# Designing a minibinder against an IclR family regulator

The target was an IclR family transcriptional regulator from Cyanophyceae, possibly a single domain of it: MPFTIIAPTPGLTTRDRILELILTHPEGITVKRLSDRLNRPISMVQRCLKDLTALKIVRAKLSQDNKQWIYSPAVSNSVKID

The starting design was an 85-residue minibinder: MEITIYIDRDSKGNLYLYVVLDKKLQLPFGGALSKKIVDEILKEIKKVINTSKSDKELVIRLMNLKKEVAKKYDIEYEEPYIEED

Backbone model:
């Protein structure tokens, strides 16, 4: 069966690109929209978001219908970014 | 069946491996991996792809391989993701 291999993007990492998109969308952005904008699988985006959330650089909240996570810059950046 | 293998890299040079089938079924094969481990897992993935005789057989064998490599390389197991659209 034929298959395709997609190599890592040179330059900014996927995590860096996700953070850039989040920072330009202070209203919040969904995992699906990040995946579509970056043309990367949701599982890859979710792993990066888990890392960014653990570092307290971004925060997640559930959408109004509680069906998807919405990511935005962390609210308490005045304390520490790490 | 459309088969895409993604390799991603973090700022420390660690690798992350994903197999995506028909743009829907997403199989994370592990993260924080060295190039050597990724090359070994990729060799097994290619063998499964090249020796499977149906889409159903391919999925079953990849799911089994995912469990095997997590145990063999002490990788945190991550659940498959199914995109519904």
């Amino acid at each position: 069966m034929p298959f395709t291999i997609i190599a890592p993007t040179p330059g900014l990492t996927t995590r860096d690109r996700i953070l850039e998109l989040i920072l330009t969308h202070p209203e919040g952005i969904t995992v699906k929209r990040l995946s579509d904008r970056l043309n990367r699988p949701i599982s890859m985006v979710q792993r990066c978001l888990k890392d960014l959330t653990a570092l307290k650089i971004v925060r997640a909240k559930l959408s109004q219908d509680n069906k998807q996570w919405i990511y935005s810059p962390a609210v308490s950046n005045s304390v520490k970014i790490d | 069946m459309e088969i895409t293998i993604y390799i991603d890299r973090d700022s420390k040079g660690n690798l992350y491996l994903y197999v995506v089938l028909d743009k829907k079924l997403q199989l994370p094969f592990g993260g924080a991996l060295s190039k050597k481990i990724v090359d070994e897992i990729l060799k097994e993935i290619k063998k499964v792809i090249n020796t499977s005789k149906s889409d159903k057989e391919l999925v079953i064998r990849l799911m089994n391989l995912k469990k095997e490599v997590a145990k063999k390389y002490d990788i945190e197991y991550e659940e498959p993701y199914i995109e519904e659209d």

The binder's first strand paired with target residues T4 to I6. Other binder side chains met the target's N-terminus, the loop beyond that strand, and the region from R40 to R47, where a helix begins. All structures and outcomes here were computed, and experiments might show otherwise.

Every mutation was in the binder. Each variant was made from the running best and compared with it, and only improvements were carried forward.

## The binder's sheet

The Y18F variant was predicted to bind worse. On the second strand, Y18 lay against target S43 and M44 and hydrogen-bonded to target R47. Phenylalanine kept the packing but lacked the hydroxyl for that bond, which probably explained the loss.

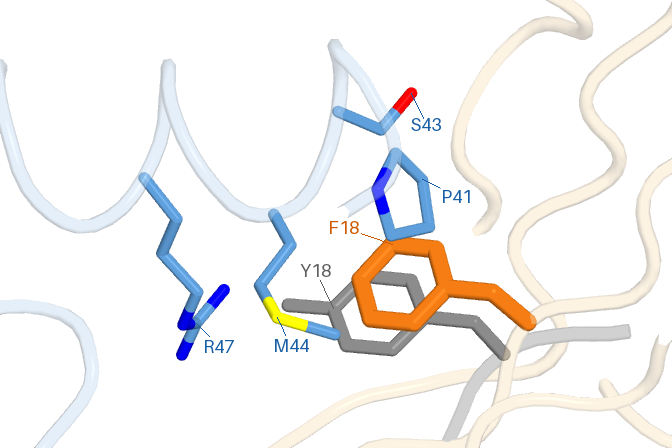
Y18F near target P41, S43, M44 and R47, with the old side chain gray, the new one orange and target residues blue. In every panel, a dashed line is a polar contact in that particular model; the text goes by what most predictions agree on, which may be fewer bonds.

V20F with Q26L was predicted to bind far worse, and the binder could no longer be placed reliably. V20 had rested on target P41, while Q26, on the third strand, had hydrogen-bonded to the backbone of target I42 and S43 and to the S43 side chain. Crowding by phenylalanine or the loss of those bonds could have been responsible.

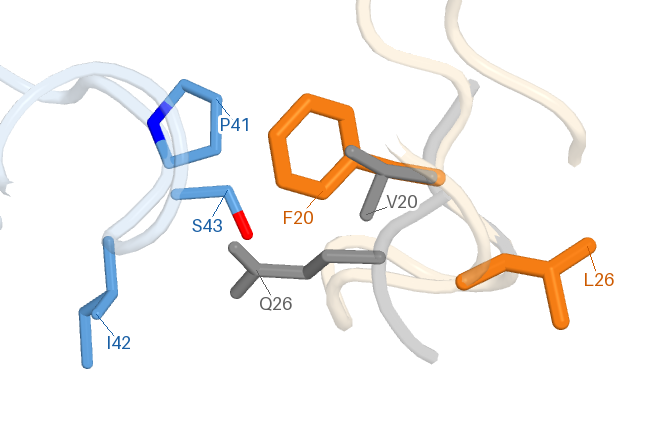
V20F and Q26L, overlaid on the earlier design's pose, near target P41, I42 and S43.

Combining D8A and R9K also gave far worse predicted binding, with no dependable arrangement of the complex. On the first strand, D8 had hydrogen-bonded to target T14 and touched M44, and R9 had lain against target P8. Alanine could not make the aspartate's bond, though the lysine might have contributed too.

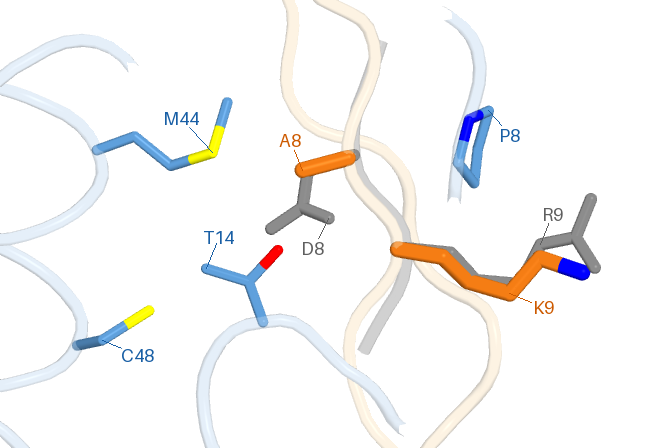
D8A and R9K near target P8, T14, M44 and C48.

## The periphery and the second strand

D39N with D85N left predicted binding essentially unchanged. Position 39 in the first helix and position 85 at the C-terminus had no lasting target contact before or after, so their charges apparently mattered little.

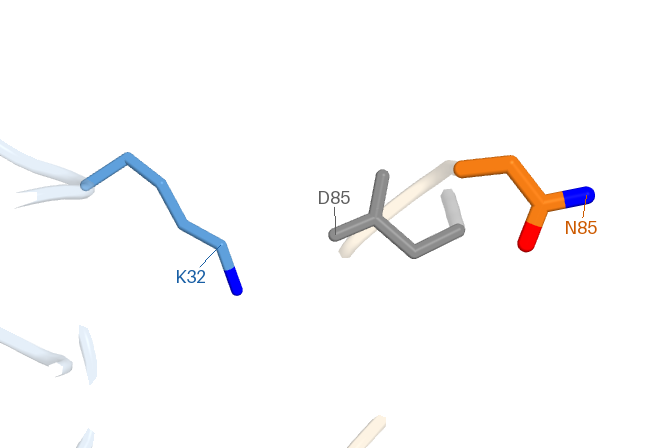
D85N near target K32.

A variant carrying Y16Q and I49W was predicted to bind far worse. Y16, on the second strand, had lain against target R47, which glutamine only grazed. In the first helix, W49 still touched target M1 and F3, but binder I3 and L58 lost M1 as new contacts formed with target P2 and I5. Either the missing aromatic ring or a bulky tryptophan disturbing the target's N-terminus could have done the damage.

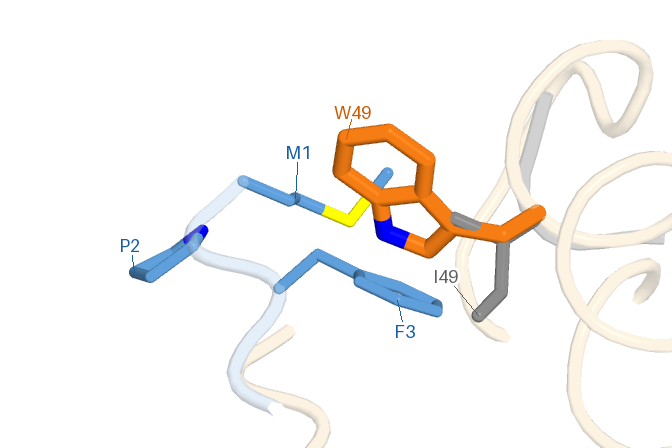
I49W near target M1, P2 and F3.

S11A made no appreciable difference to predicted binding. Serine and alanine in this loop both just brushed target T13, suggesting that the hydroxyl added little.

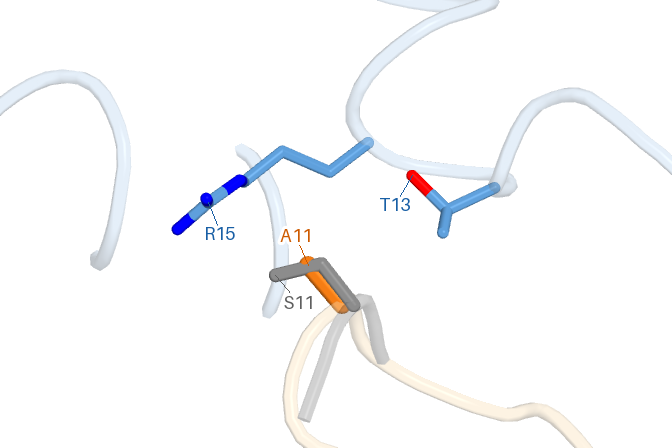
S11A near target T13 and R15.

With Y16W, the binder was predicted to bind worse. Tryptophan still lay against target R47, and binder Y18 gained contact with target P41. Aromatic rings often stack well on arginine, and the contacts did not explain why tyrosine was preferred.

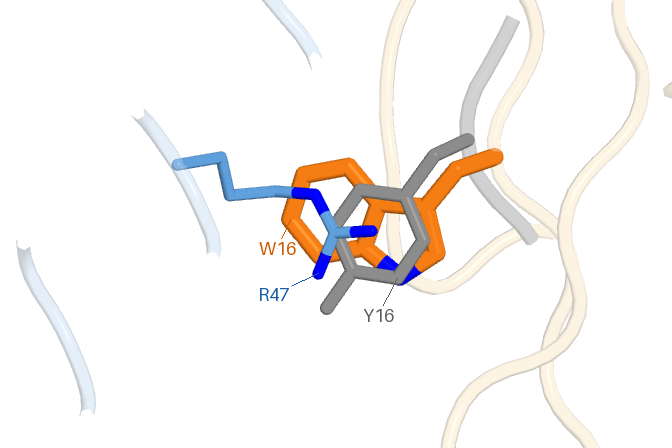
Y16W beside target R47.

D85E was predicted to bind about as well as the running best. The longer acid, like the aspartate, found no persistent partner on the target.

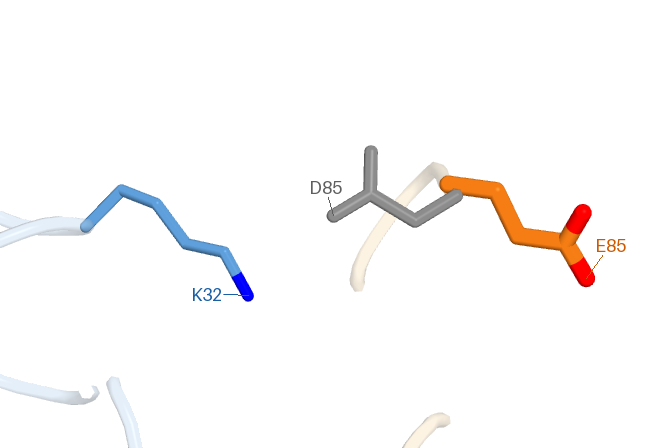
D85E near target K32.

Pairing Y18F with D85N led to worse predicted binding. F18 touched target S43, M44 and R47 but could not hydrogen-bond to the arginine, while N85 stayed unengaged. Since Y18F alone had fared similarly, it was the likely cause.

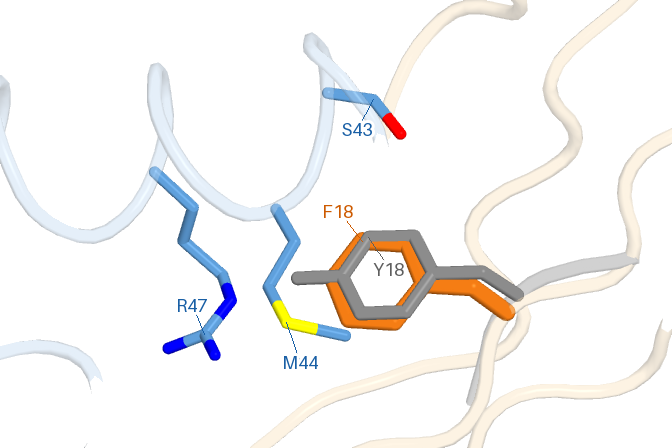
Y18F near target S43, M44 and R47.

Y18T, too, was predicted to bind worse. Threonine touched target P41 but gave up the tyrosine's contacts with S43, M44 and R47. A hydroxyl on so short a side chain apparently could not replace one held at the end of a ring.

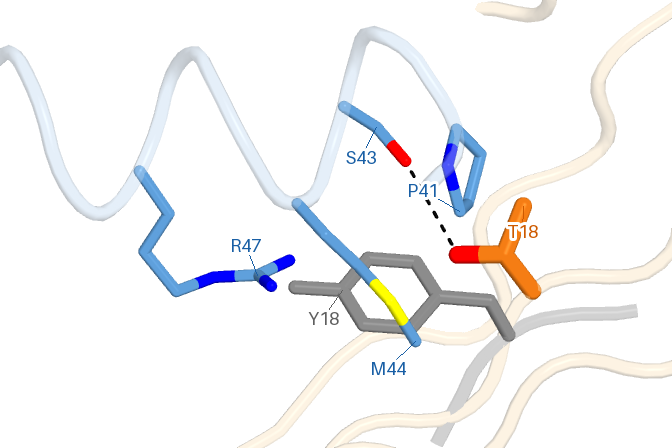
Y18T near target P41, S43, M44 and R47.

## The third strand, loops and helix contacts

The Q26R variant was predicted to bind far worse, and its position on the target became uncertain. Glutamine had hydrogen-bonded to target I42 and S43 at the start of their helix, where exposed backbone NH groups favor an acceptor. Arginine, a long, positive donor, was probably a poor match.

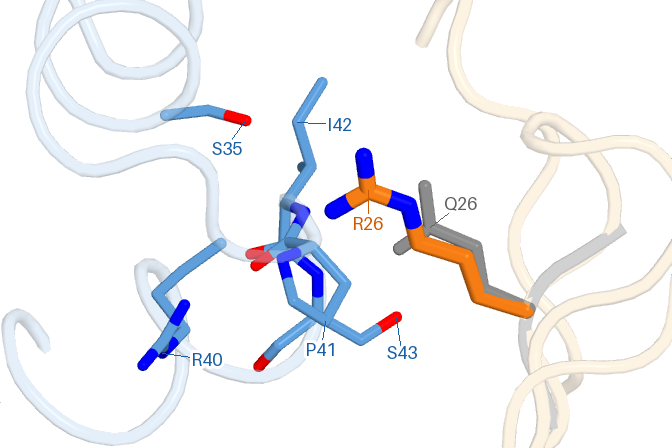
Q26R, overlaid on the earlier design's pose, near target R40, P41, I42 and S43.

S52A with K53R was predicted to bind better, and this variant became the running best. Both positions, in the loop after the binder's first helix, had only grazed target M1. A52 still did, and R53 had no lasting target contact. The contacts did not account for the gain, and neither mutation was tested alone.

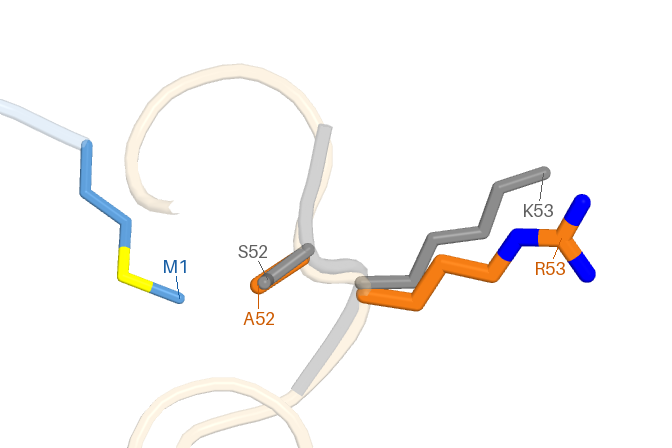
S52A and K53R near target M1.

On this background, Y18F with E83N was predicted to bind far worse. F18 touched target P41 and M44 but lost S43 and the bond to R47. Near the binder's C-terminus, E83 had formed a salt bridge with target K32 and touched I42, and neutral asparagine did neither. Binder Y6 also lost target M44, and binder R9 lost a hydrogen bond to the backbone of target T9. The cost could not be assigned to either mutation.

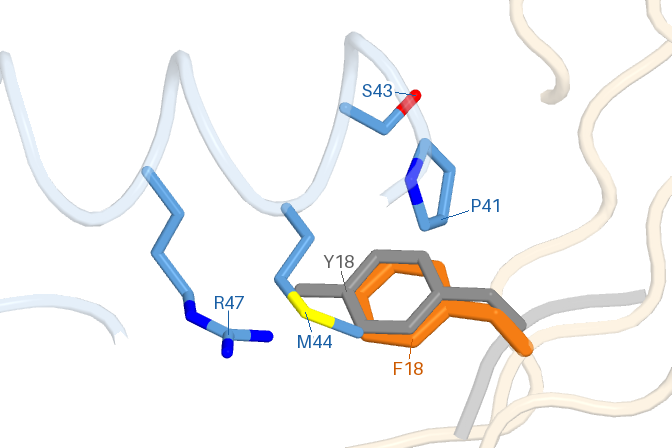
Y18F near target P41, S43, M44 and R47.

Y18F alone was now predicted to bind far worse. The ring stayed against target S43 and M44, but its bond to R47 was gone. That arginine exchanged a salt bridge with binder D8 for one with E78, and binder R9 again lost target T9. The hydroxyl may thus have helped organize neighboring polar contacts, and the preceding result did not require any harm from E83N.

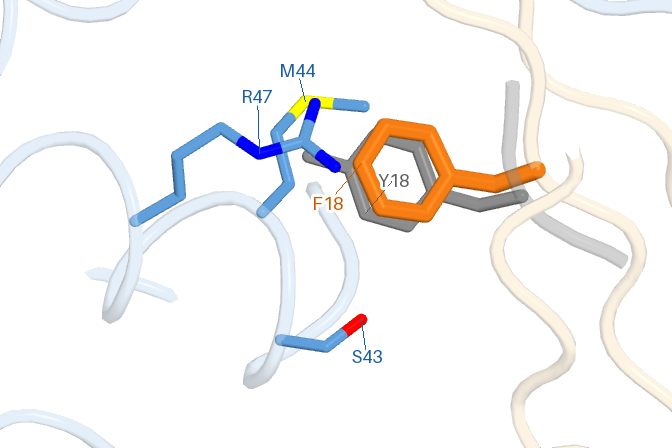
Y18F beside target S43, M44 and R47.

For S11Y, the prediction was worse binding. Serine had only skimmed target T13 and R15, whereas tyrosine lay against both and hydrogen-bonded to target D16. The added contacts brought no benefit and did not explain the decline.

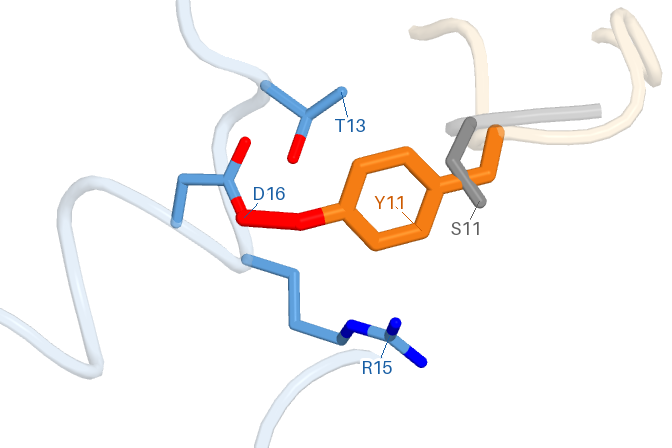
S11Y near target T13, R15 and D16.

## Around the start of the target helix

Y6W was predicted to bind better and joined S52A and K53R in the running best. Like tyrosine, this first-strand tryptophan touched target I6, R40, P41 and M44, and its larger ring plausibly filled the mostly nonpolar space between them more fully. Binder R9 also gained a hydrogen bond to the backbone of target G11, while target R47 switched its salt bridge from binder D8 to E78.

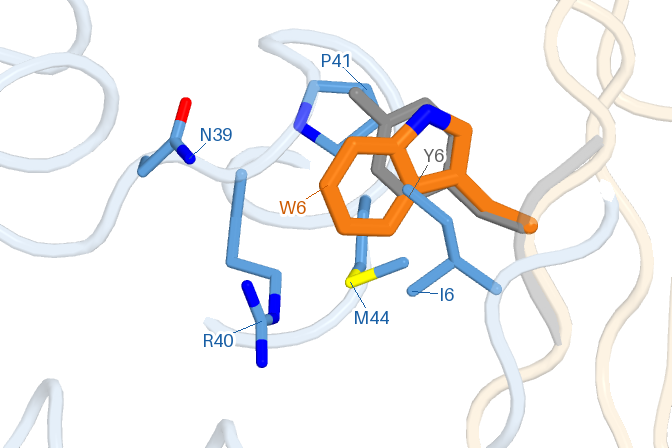
Y6W among target I6, N39, R40, P41 and M44.

I7V together with Q26L gave far worse predicted binding. V7 kept its backbone bond to target I6 but lost contact with P8. L26 lay against target S43 and R47, without the glutamine's bonds to the I42 and S43 backbone. Binder D8 moved from target M44 toward T13 and T14, and binder R9 lost its bonds to target T9 and G11. Losing the acceptor at position 26 fitted the earlier results, although I7V might have shared the blame.

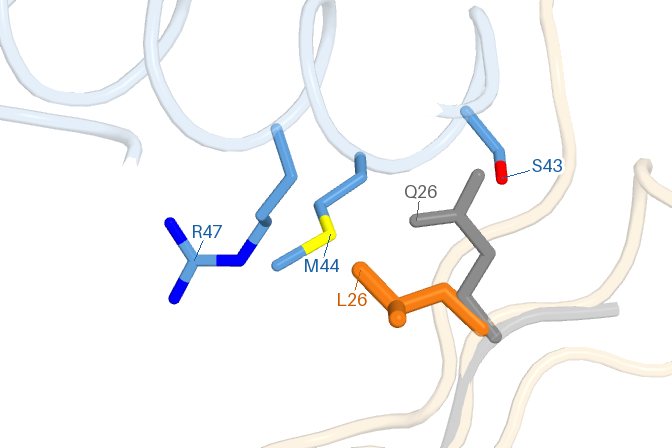
Q26L, with the old binder overlaid on the new pose, near target S43, M44 and R47.

The Q26E variant was predicted to bind better and became the running best. In the preceding design, Q26 had touched target P41 and I42 and bonded to the I42 and S43 backbone. Glutamate kept these contacts, fitted against S43 and hydrogen-bonded to its side chain. Similar in size to glutamine but negatively charged, it probably capped the positive end of the helix more effectively.

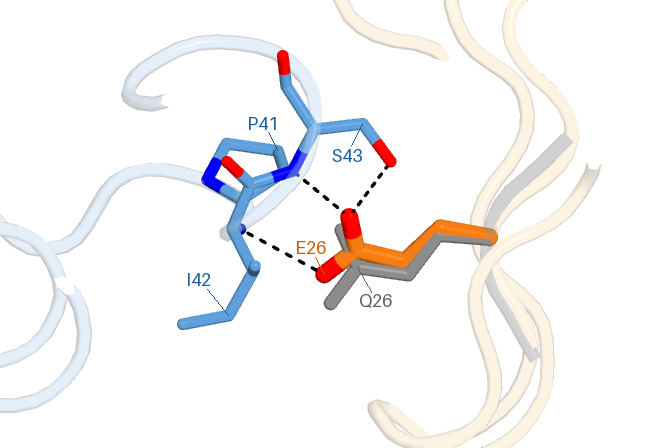
Q26E near target P41, I42 and S43.

## The resulting design

The best design overall carried Y6W, Q26E, S52A and K53R: MEITIWIDRDSKGNLYLYVVLDKKLELPFGGALSKKIVDEILKEIKKVINTARSDKELVIRLMNLKKEVAKKYDIEYEEPYIEED

It was predicted to bind far better than the starting design, and its interface was modelled with confidence.

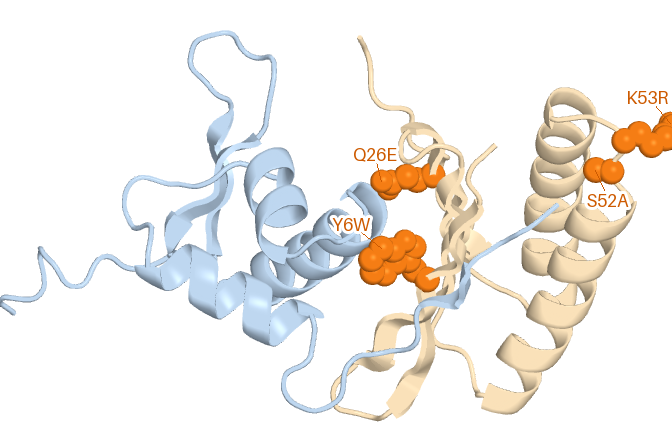
The whole final complex, with the target pale blue, the binder pale orange and side chains that differ from the start as orange spheres.

## What this target wants

The predictions favored a hydrogen-bond acceptor at binder position 26, ideally glutamate, facing target I42 and S43. They favored tryptophan at position 6, among target I6, R40, P41 and M44, and tyrosine at 16 and 18, near target R47 and M44. Every replacement of Y18 was unfavorable, although its bond to R47 was absent from the final model, leaving the hydroxyl's role uncertain.

The modelled interface also rested on backbone pairing between the binder's first strand and target T4 and I6, with binder I3, I5, I49 and L58 covering target M1 and F3 and binder E83 meeting target K32. These features were not tested in isolation. A52 and R53 were favored as a pair, while the mutations at 39 and 85 were neutral.

The predictions argued against arginine at 26, tryptophan at 16 and tyrosine at 11, where a small residue sufficed. Leucine at 26, added bulk at 20 or 49, and replacement of I7, D8, R9 or E83 also warranted caution, though each appeared only in an unfavorable double mutant.